Designing a nanobody against a DUF3237 protein

An arginine on a β-strand stands out at this site on the target, a DUF3237 domain-containing protein from Oscillospiraceae. Its long side chain offers both a surface to lie against and a positive charge to pair with.

The target sequence, possibly one domain of the protein: MKELLLTIDVVCSQGLSVKGGETEVVMVPFTGRAFGEHFSGRIIGPGVDTQKFGLKSGEGTLSARYMLQGTDSEGCPCRIFIENSIHDEAGWHPMLVTDSKVLAEWEHLPLTASVDGTESGVVVRIYSDKEEGK

The starting nanobody: EVQLVESGGGTVQPGGSLRLSCEVSGTNFTILFLGWDRQAPGKQRELVATINNAGYTRYADSVKGRFAISRDKDKNTVYLEMNNLKPEDTAVYYCDVTYYDDDLYEIVESWGQGTQVTVSS

This is the structural model for those sequences.
Amino acid sequence: MKELLLTIDVVCSQGLSVKGGETEVVMVPFTGRAFGEHFSGRIIGPGVDTQKFGLKSGEGTLSARYMLQGTDSEGCPCRIFIENSIHDEAGWHPMLVTDSKVLAEWEHLPLTASVDGTESGVVVRIYSDKEEGK
Amino acid sequence: EVQLVESGGGTVQPGGSLRLSCEVSGTNFTILFLGWDRQAPGKQRELVATINNAGYTRYADSVKGRFAISRDKDKNTVYLEMNNLKPEDTAVYYCDVTYYDDDLYEIVESWGQGTQVTVSS
């Protein structure tokens, strides 16, 4: 069963790129606002999506890293670090670290994400993906 | 750099309505998010409503259905229509902006000085 933990409205700004002899790197800075039943906040920092592409192979990796600053459901200020990576067709499996007591169990949940394009960036939804009967 | 001018706060009875506005001015910037935060006495500042540069809106659960955020694209002004106000909505409301600064090549956040909303019971 999936439970929606966070909805993050992400807006990307102008990216920076360099093409070397064998690899192209693109760094896309972004900001955002996060909402959920147990947390709301904003991306501080900003976040960065680092994309690396092999020029001959065409294979690439994407890794978005960002820090949320906000308030948990008990009204306490907290931070949530999120890293969301994709290398191939395996899909999005974010990892997260938080200093919130209320949200501490999130560090140990099996997480998945959906990433849906918008005119200005993406909407990221992070889910816990608990398996039935186990 | 941008400047924020808020208006529209005040005192109302429960069930009443208020409209906050915030004008964002300056040069060489691109707005990414506009929004409203609030801070009640003894509590942390919380995100109330936000609208991004494509017009997508989000709301805290506590205000969903009662508050509406909107934007005047021609004047870089953001509004918060607050309806069916409750005593727990009493707080200082802050306009916030997140923008790309074309001179600094960075994303910047700014907040206004706040406007008081009081719902007396």

Numbering runs sequentially along each chain, not by an antibody scheme. The arginine is target R33, which meets the binder's F33, L47, T50, D96 and T98. All structures here are computed, and each gain or loss reflects a model's judgment of the interface, not a measurement. Each step alters the parent, meaning the best design so far.

Step 1. Q: What does F33→L do in the binder's CDR1? A: It causes a large predicted loss. The phenylalanine lies across target D9, V11, T31, G32 and R33, whereas the leucine variant cannot be placed on the target with confidence. Leucine probably covers this patch too poorly. The parent stays.

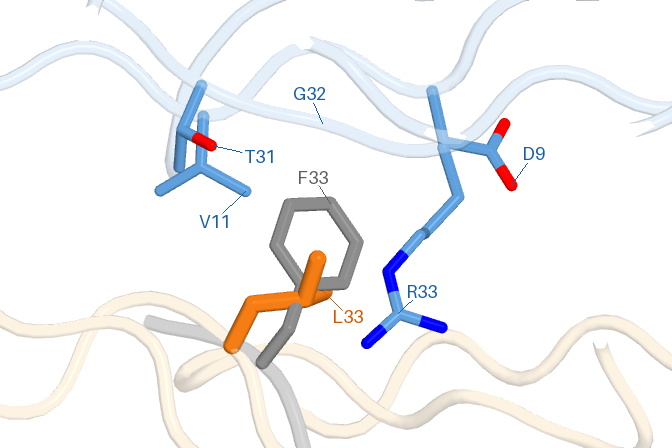
F33→L, with the old side chain in gray, the new one in orange and target D9, V11, T31, G32 and R33 in blue. Throughout, dashed lines are the polar contacts of just the one model drawn; some don't hold up in repeat predictions, and the text doesn't count them.

Step 2. Q: How does T50→N + N52→G + Y56→F + E109→M fare? A: It is a much poorer predicted binder and is dropped. In the parent's CDR2, T50 rests on target R33 and F35, N52 hydrogen-bonds to target D9, and Y56 meets target T118. E109 in CDR3 only grazes the site. The variant's placement is too uncertain to show new contacts, and no single change can be blamed.

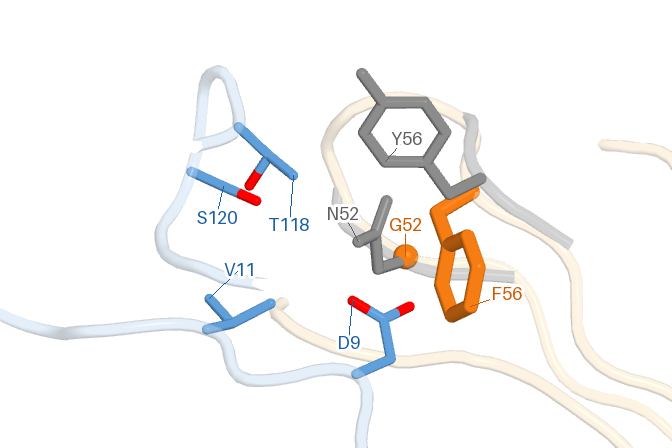
Y56→F and N52→G, laid onto the parent's pose, with target D9, V11, T118 and S120.

Step 3. Q: What comes of A54→D in CDR2? A: A predicted gain, making this the new parent. Alanine scarcely reaches the target loop, while aspartate hydrogen-bonds to its T118 and S120, including the S120 backbone. These bonds seem to outweigh the like charge of target E119 nearby. Target D9 also trades a hydrogen bond with binder N52 for a salt bridge with binder R58.

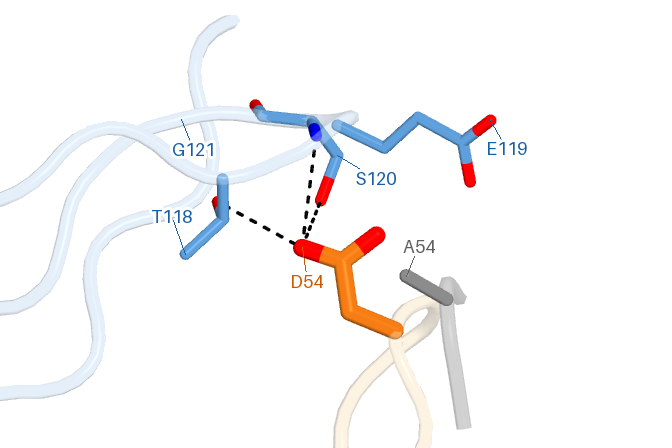
A54→D beside target T118, E119, S120 and G121.

Step 4. Q: And R58→M, also in CDR2? A: It gives a better predicted binder and is carried forward. The arginine pairs with target D9 but sits near the positive target R125. Methionine gives up the salt bridge, keeps contact with target T7, D9 and F35, and adds R33. Binder N52 regains its bond to target D9. A flexible, neutral chain plausibly fits here without the repulsion.

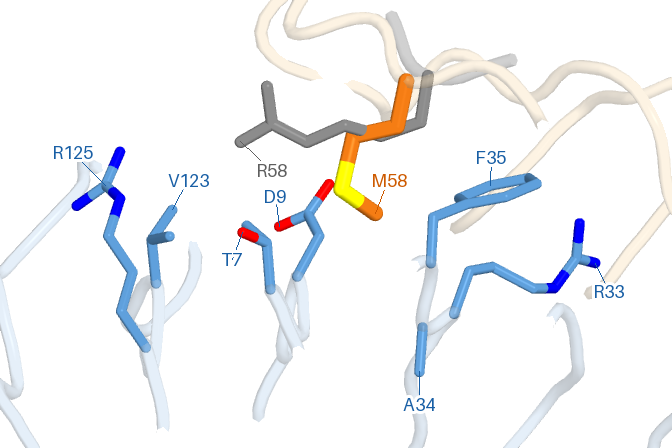
R58→M among target T7, D9, R33, F35 and R125.

Step 5. Q: What happens with T98→R in CDR3? A: The predicted loss is large, so the parent stands. Threonine hydrogen-bonds to target R33. Arginine instead bonds to target T31 and the I43 backbone, but brings its positive charge close to target R33 and R42. Repulsion and bulk likely cost more than the new bonds return.

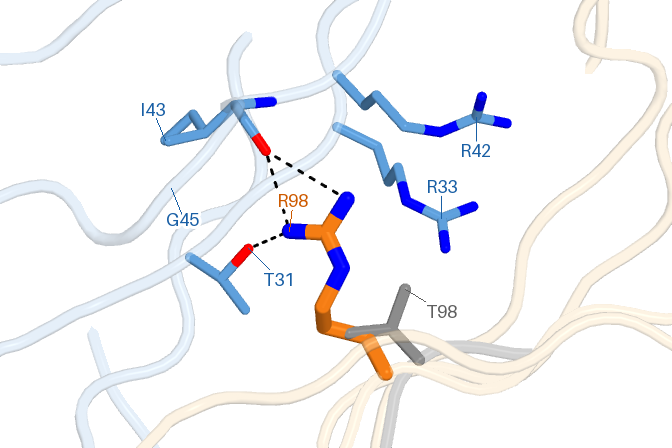
T98→R with target T31, R33, R42 and I43.

Step 6. Q: How does Y105→D in CDR3 turn out? A: Predicted binding is about the same. Neither side chain holds a lasting contact with the target, which may explain why so different a residue is tolerated. The change is not kept.

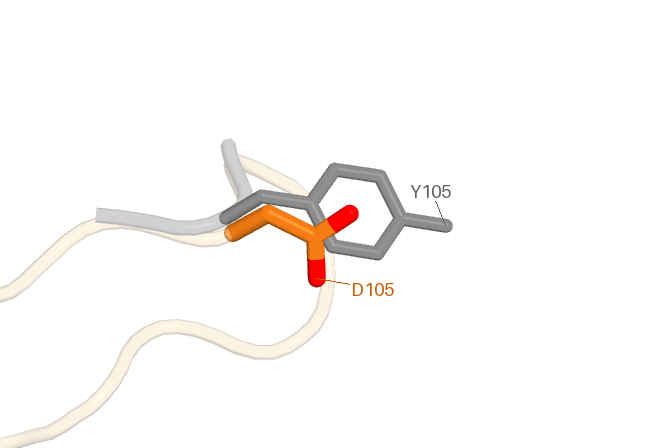
Y105→D, with no target residue close enough to be drawn.

Step 7. Q: What follows from L34→F + Y59→I + D96→E + T98→N? A: A large predicted loss, and the set is discarded. In CDR3, D96 forms salt bridges with target R33 and R42, but the longer glutamate holds neither. Asparagine at 98 bonds to target T31 instead of R33, and binder positions 34 and 59 lose their faint contacts. The missing salt bridges are a likely cause, though D96→E is not tested alone.

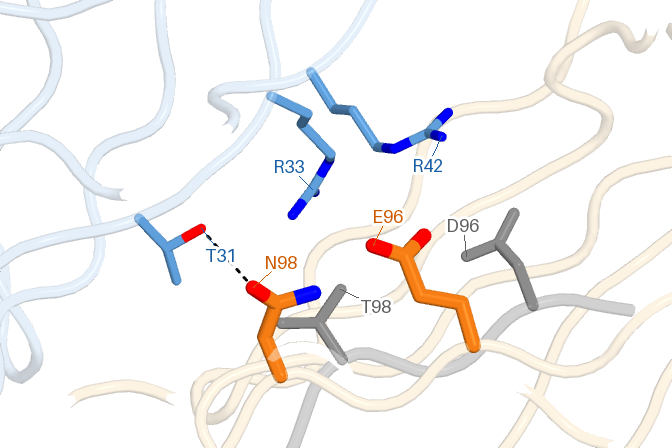
T98→N and D96→E near target T31, R33 and R42.

Step 8. Q: What about T98→S? A: This is a better predicted binder and becomes the parent. Serine keeps the hydrogen bond to target R33 but, lacking threonine's methyl group, no longer leans on target T31. Binder E109 now bonds to that threonine and forms a salt bridge with target R33, perhaps because the smaller neighbour leaves it room.

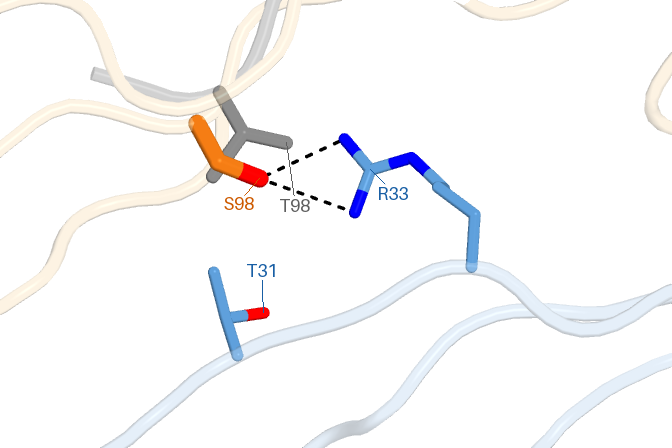
T98→S next to target T31 and R33.

Step 9. Q: How does N52→S + Y56→R + V108→L + E109→D compare? A: It brings a predicted gain, and all four changes go forward. Where Y56 lies against target D9 and V123, arginine forms a salt bridge with D9 and hydrogen-bonds to target T118 and S120. Serine at 52 gives up the bond to target D9, aspartate at 109 lets go of target T31 and R33, and position 108 has no stable contact either way. The arginine may more than repay these losses, but its share is not isolated.

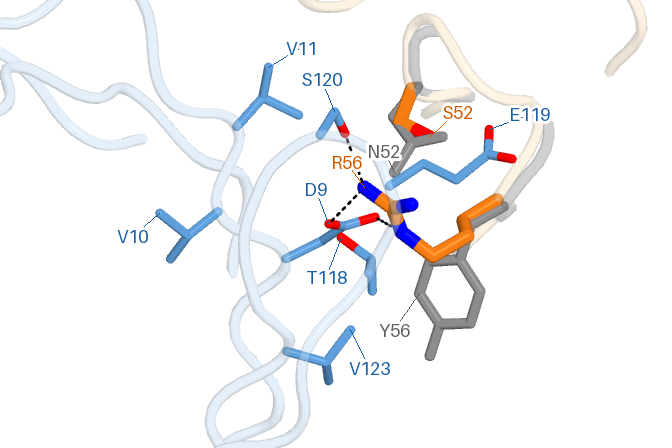
Y56→R and N52→S with target D9, V11, T118, S120 and V123.

Step 10. Q: What does Y100→R do in CDR3? A: It leaves predicted binding roughly level, and the parent remains. Tyrosine rests on target S13, while arginine only brushes target S13 and Q14. Contact with this loop appears to count for little.

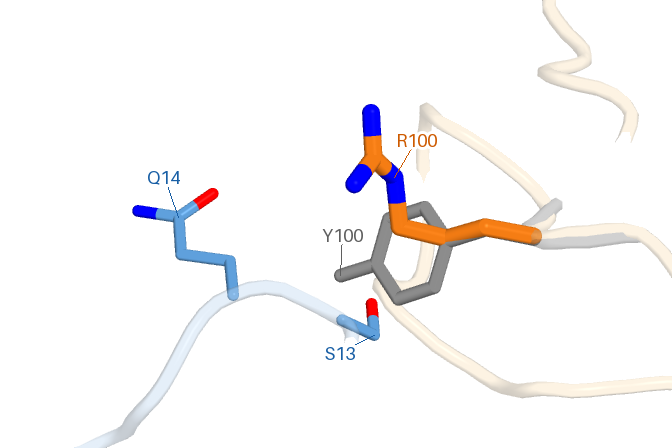
Y100→R beside target S13 and Q14.

Step 11. Q: And V97→G, in the same binder loop? A: There is no clear predicted gain or loss. Valine and glycine both make only glancing contact with target R33, so the interface has little to lose. Valine stays.

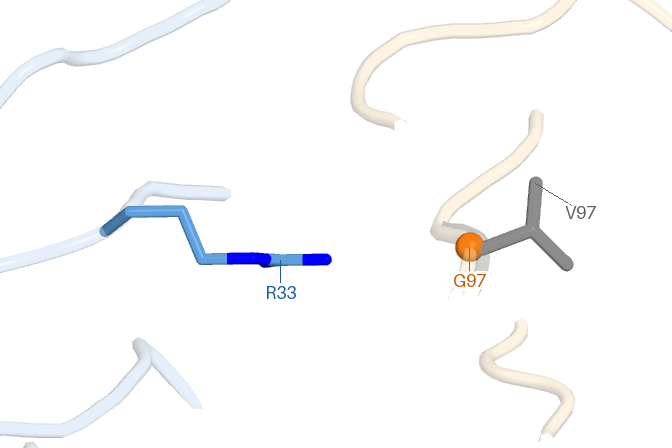
V97→G near target R33.

Step 12. Q: What results from F33→W + S52→R + Y100→F + I107→L? A: A far poorer predicted binder, which is set aside. Arginine at 52 gains a salt bridge with target D9 and a bond to target T118. However, tryptophan at 33 loses target T31 and G32, leucine at 107 loses target T31 and P46, and phenylalanine at 100 hardly reaches target S13. Binder D54 also stops bonding to target S120. The damage may lie in this spread of lost contacts, which cannot be assigned to one change.

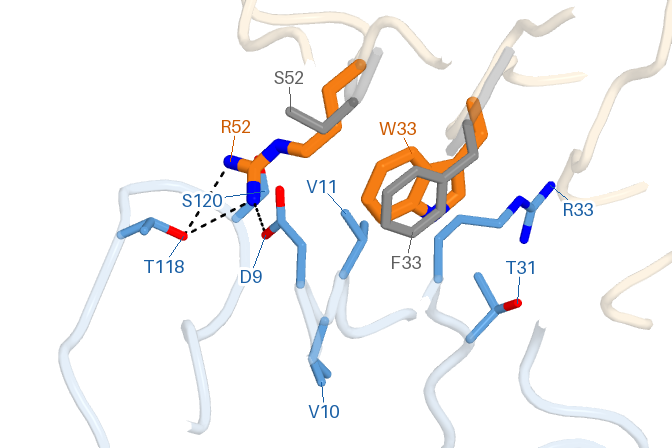
F33→W and S52→R with target D9, V11, T31, R33, T118 and S120.

Step 13. Q: How does Y59→M in CDR2 fare? A: It is about even with the parent in predicted binding and is not adopted. Both residues merely skim target F35. Binder A60 slips off that ring at no evident cost.

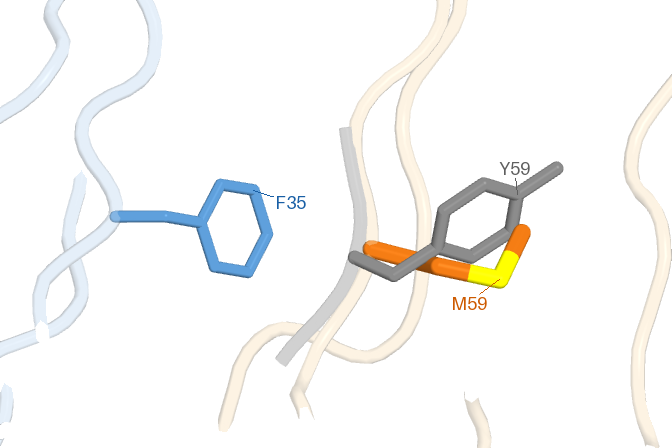
Y59→M beside target F35.

Step 14. Q: What about Y59→Q? A: Predicted binding is again essentially unchanged, so tyrosine remains. Glutamine has the same marginal contact with target F35. Aromatic, nonpolar and polar residues all serve, suggesting that this side chain adds little to the interface.

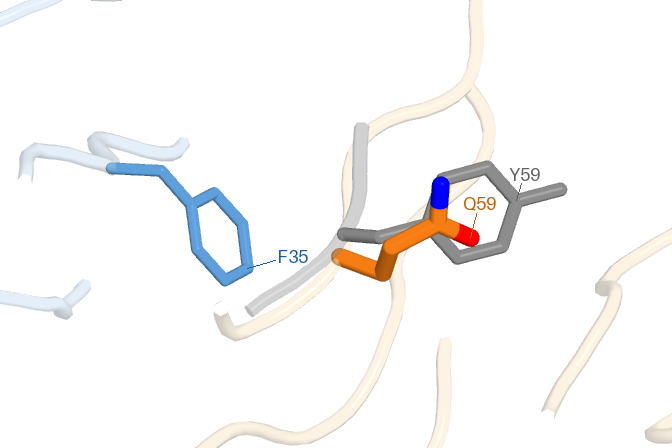
Y59→Q beside target F35.

Step 15. Q: What comes of Y100→L? A: The prediction hardly moves, and the parent is retained. Leucine loses the tyrosine's contact with target S13, and binder I107 leaves that serine too. As in step 10, target S13 looks dispensable.

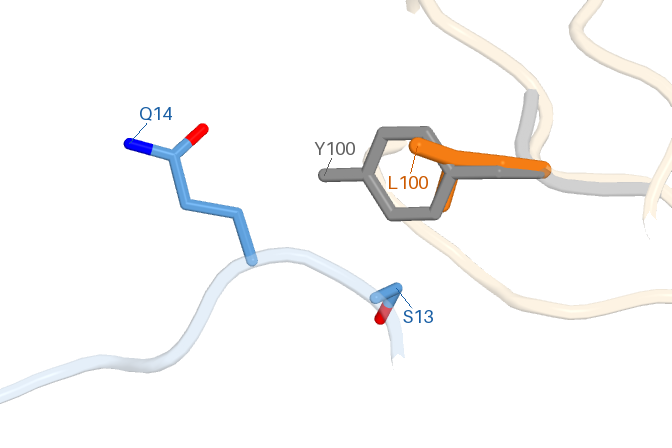
Y100→L with target S13 and Q14.

Step 16. Q: What does T50→W do in CDR2? A: It produces a large predicted loss and is dropped. Tryptophan meets target R33 and F35 just as threonine does, but binder R56 and M58 no longer sit snugly against target D9, and M58 also loses target R33. The bulky ring probably crowds its neighbours out of place.

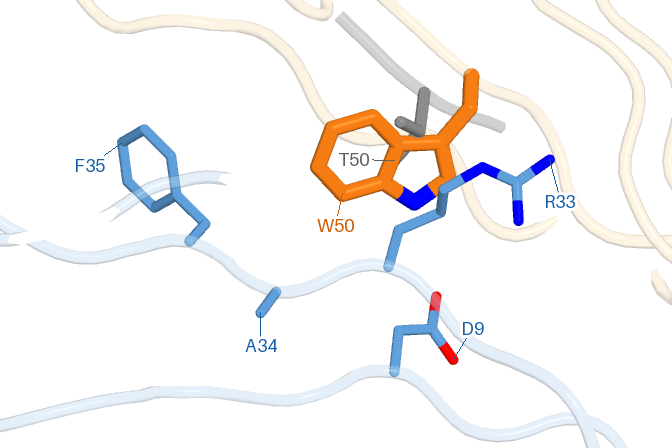
T50→W among target D9, R33, A34 and F35.

Step 17. Q: How does F33→W + M58→L + S98→T + I107→T turn out? A: It is a poorer predicted binder, so the parent holds. Tryptophan covers much of the phenylalanine's patch and hydrogen-bonds to target T31, and threonine at 98 still bonds to target R33. But leucine at 58 keeps only target F35, and threonine at 107 gives up nearly all of isoleucine's contact with target S13, P29, F30, T31 and P46. Binder L32 also comes away from target V11 and T31. Thinner packing is a plausible cause, though the four effects cannot be separated.

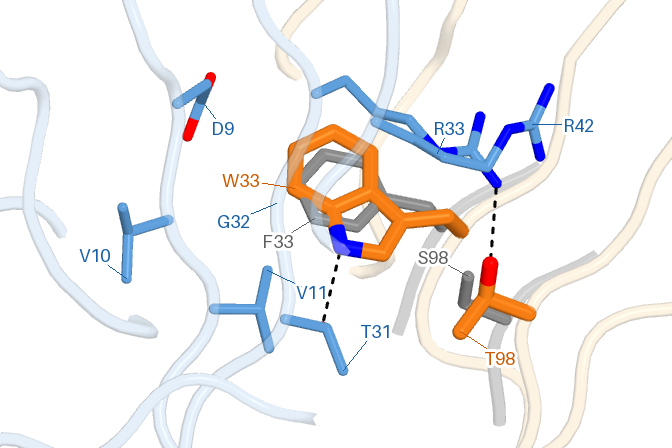
F33→W and S98→T with target D9, V10, V11, T31, G32 and R33.

The best design overall comes from step 9 and is a far better predicted binder than the start, with a confidently modelled interface. It carries N52→S + A54→D + Y56→R + R58→M + T98→S + V108→L + E109→D.

Its sequence: EVQLVESGGGTVQPGGSLRLSCEVSGTNFTILFLGWDRQAPGKQRELVATISNDGRTMYADSVKGRFAISRDKDKNTVYLEMNNLKPEDTAVYYCDVSYYDDDLYEILDSWGQGTQVTVSS

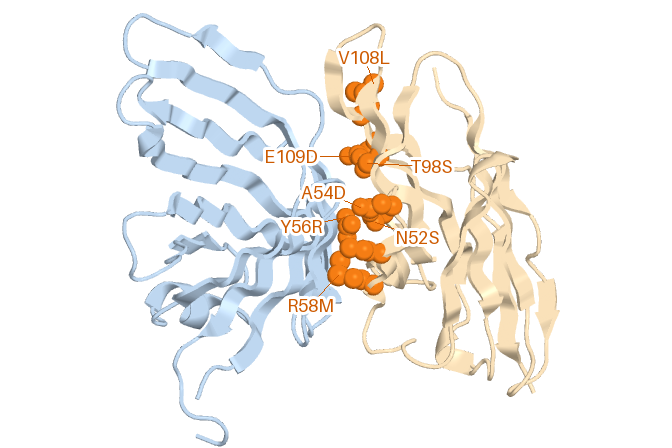
The whole final complex, with the target in pale blue, the binder in pale orange and side chains that differ from the start as orange spheres.

Around target R33 and R42, the predictions favor acidic and small polar partners: binder D96 pairs with both, framework D37 pairs with R42, and serine at 98 bonds to R33. Across the strands they favor well-fitted packing, with phenylalanine at binder position 33, compact threonine at 50 and neutral methionine at 58. Aspartate at 54 suits the target loop at S120. Arginine at 56, facing target D9, and isoleucine at 107 also appear useful, though, like D96, they are only varied alongside other changes.

Binder positions 59, 97, 100 and 105 tolerate the single changes tried. The predictions argue against leucine at 33, a bulky ring at 50, and positive charge at 58 or 98, where it faces the target's own arginines.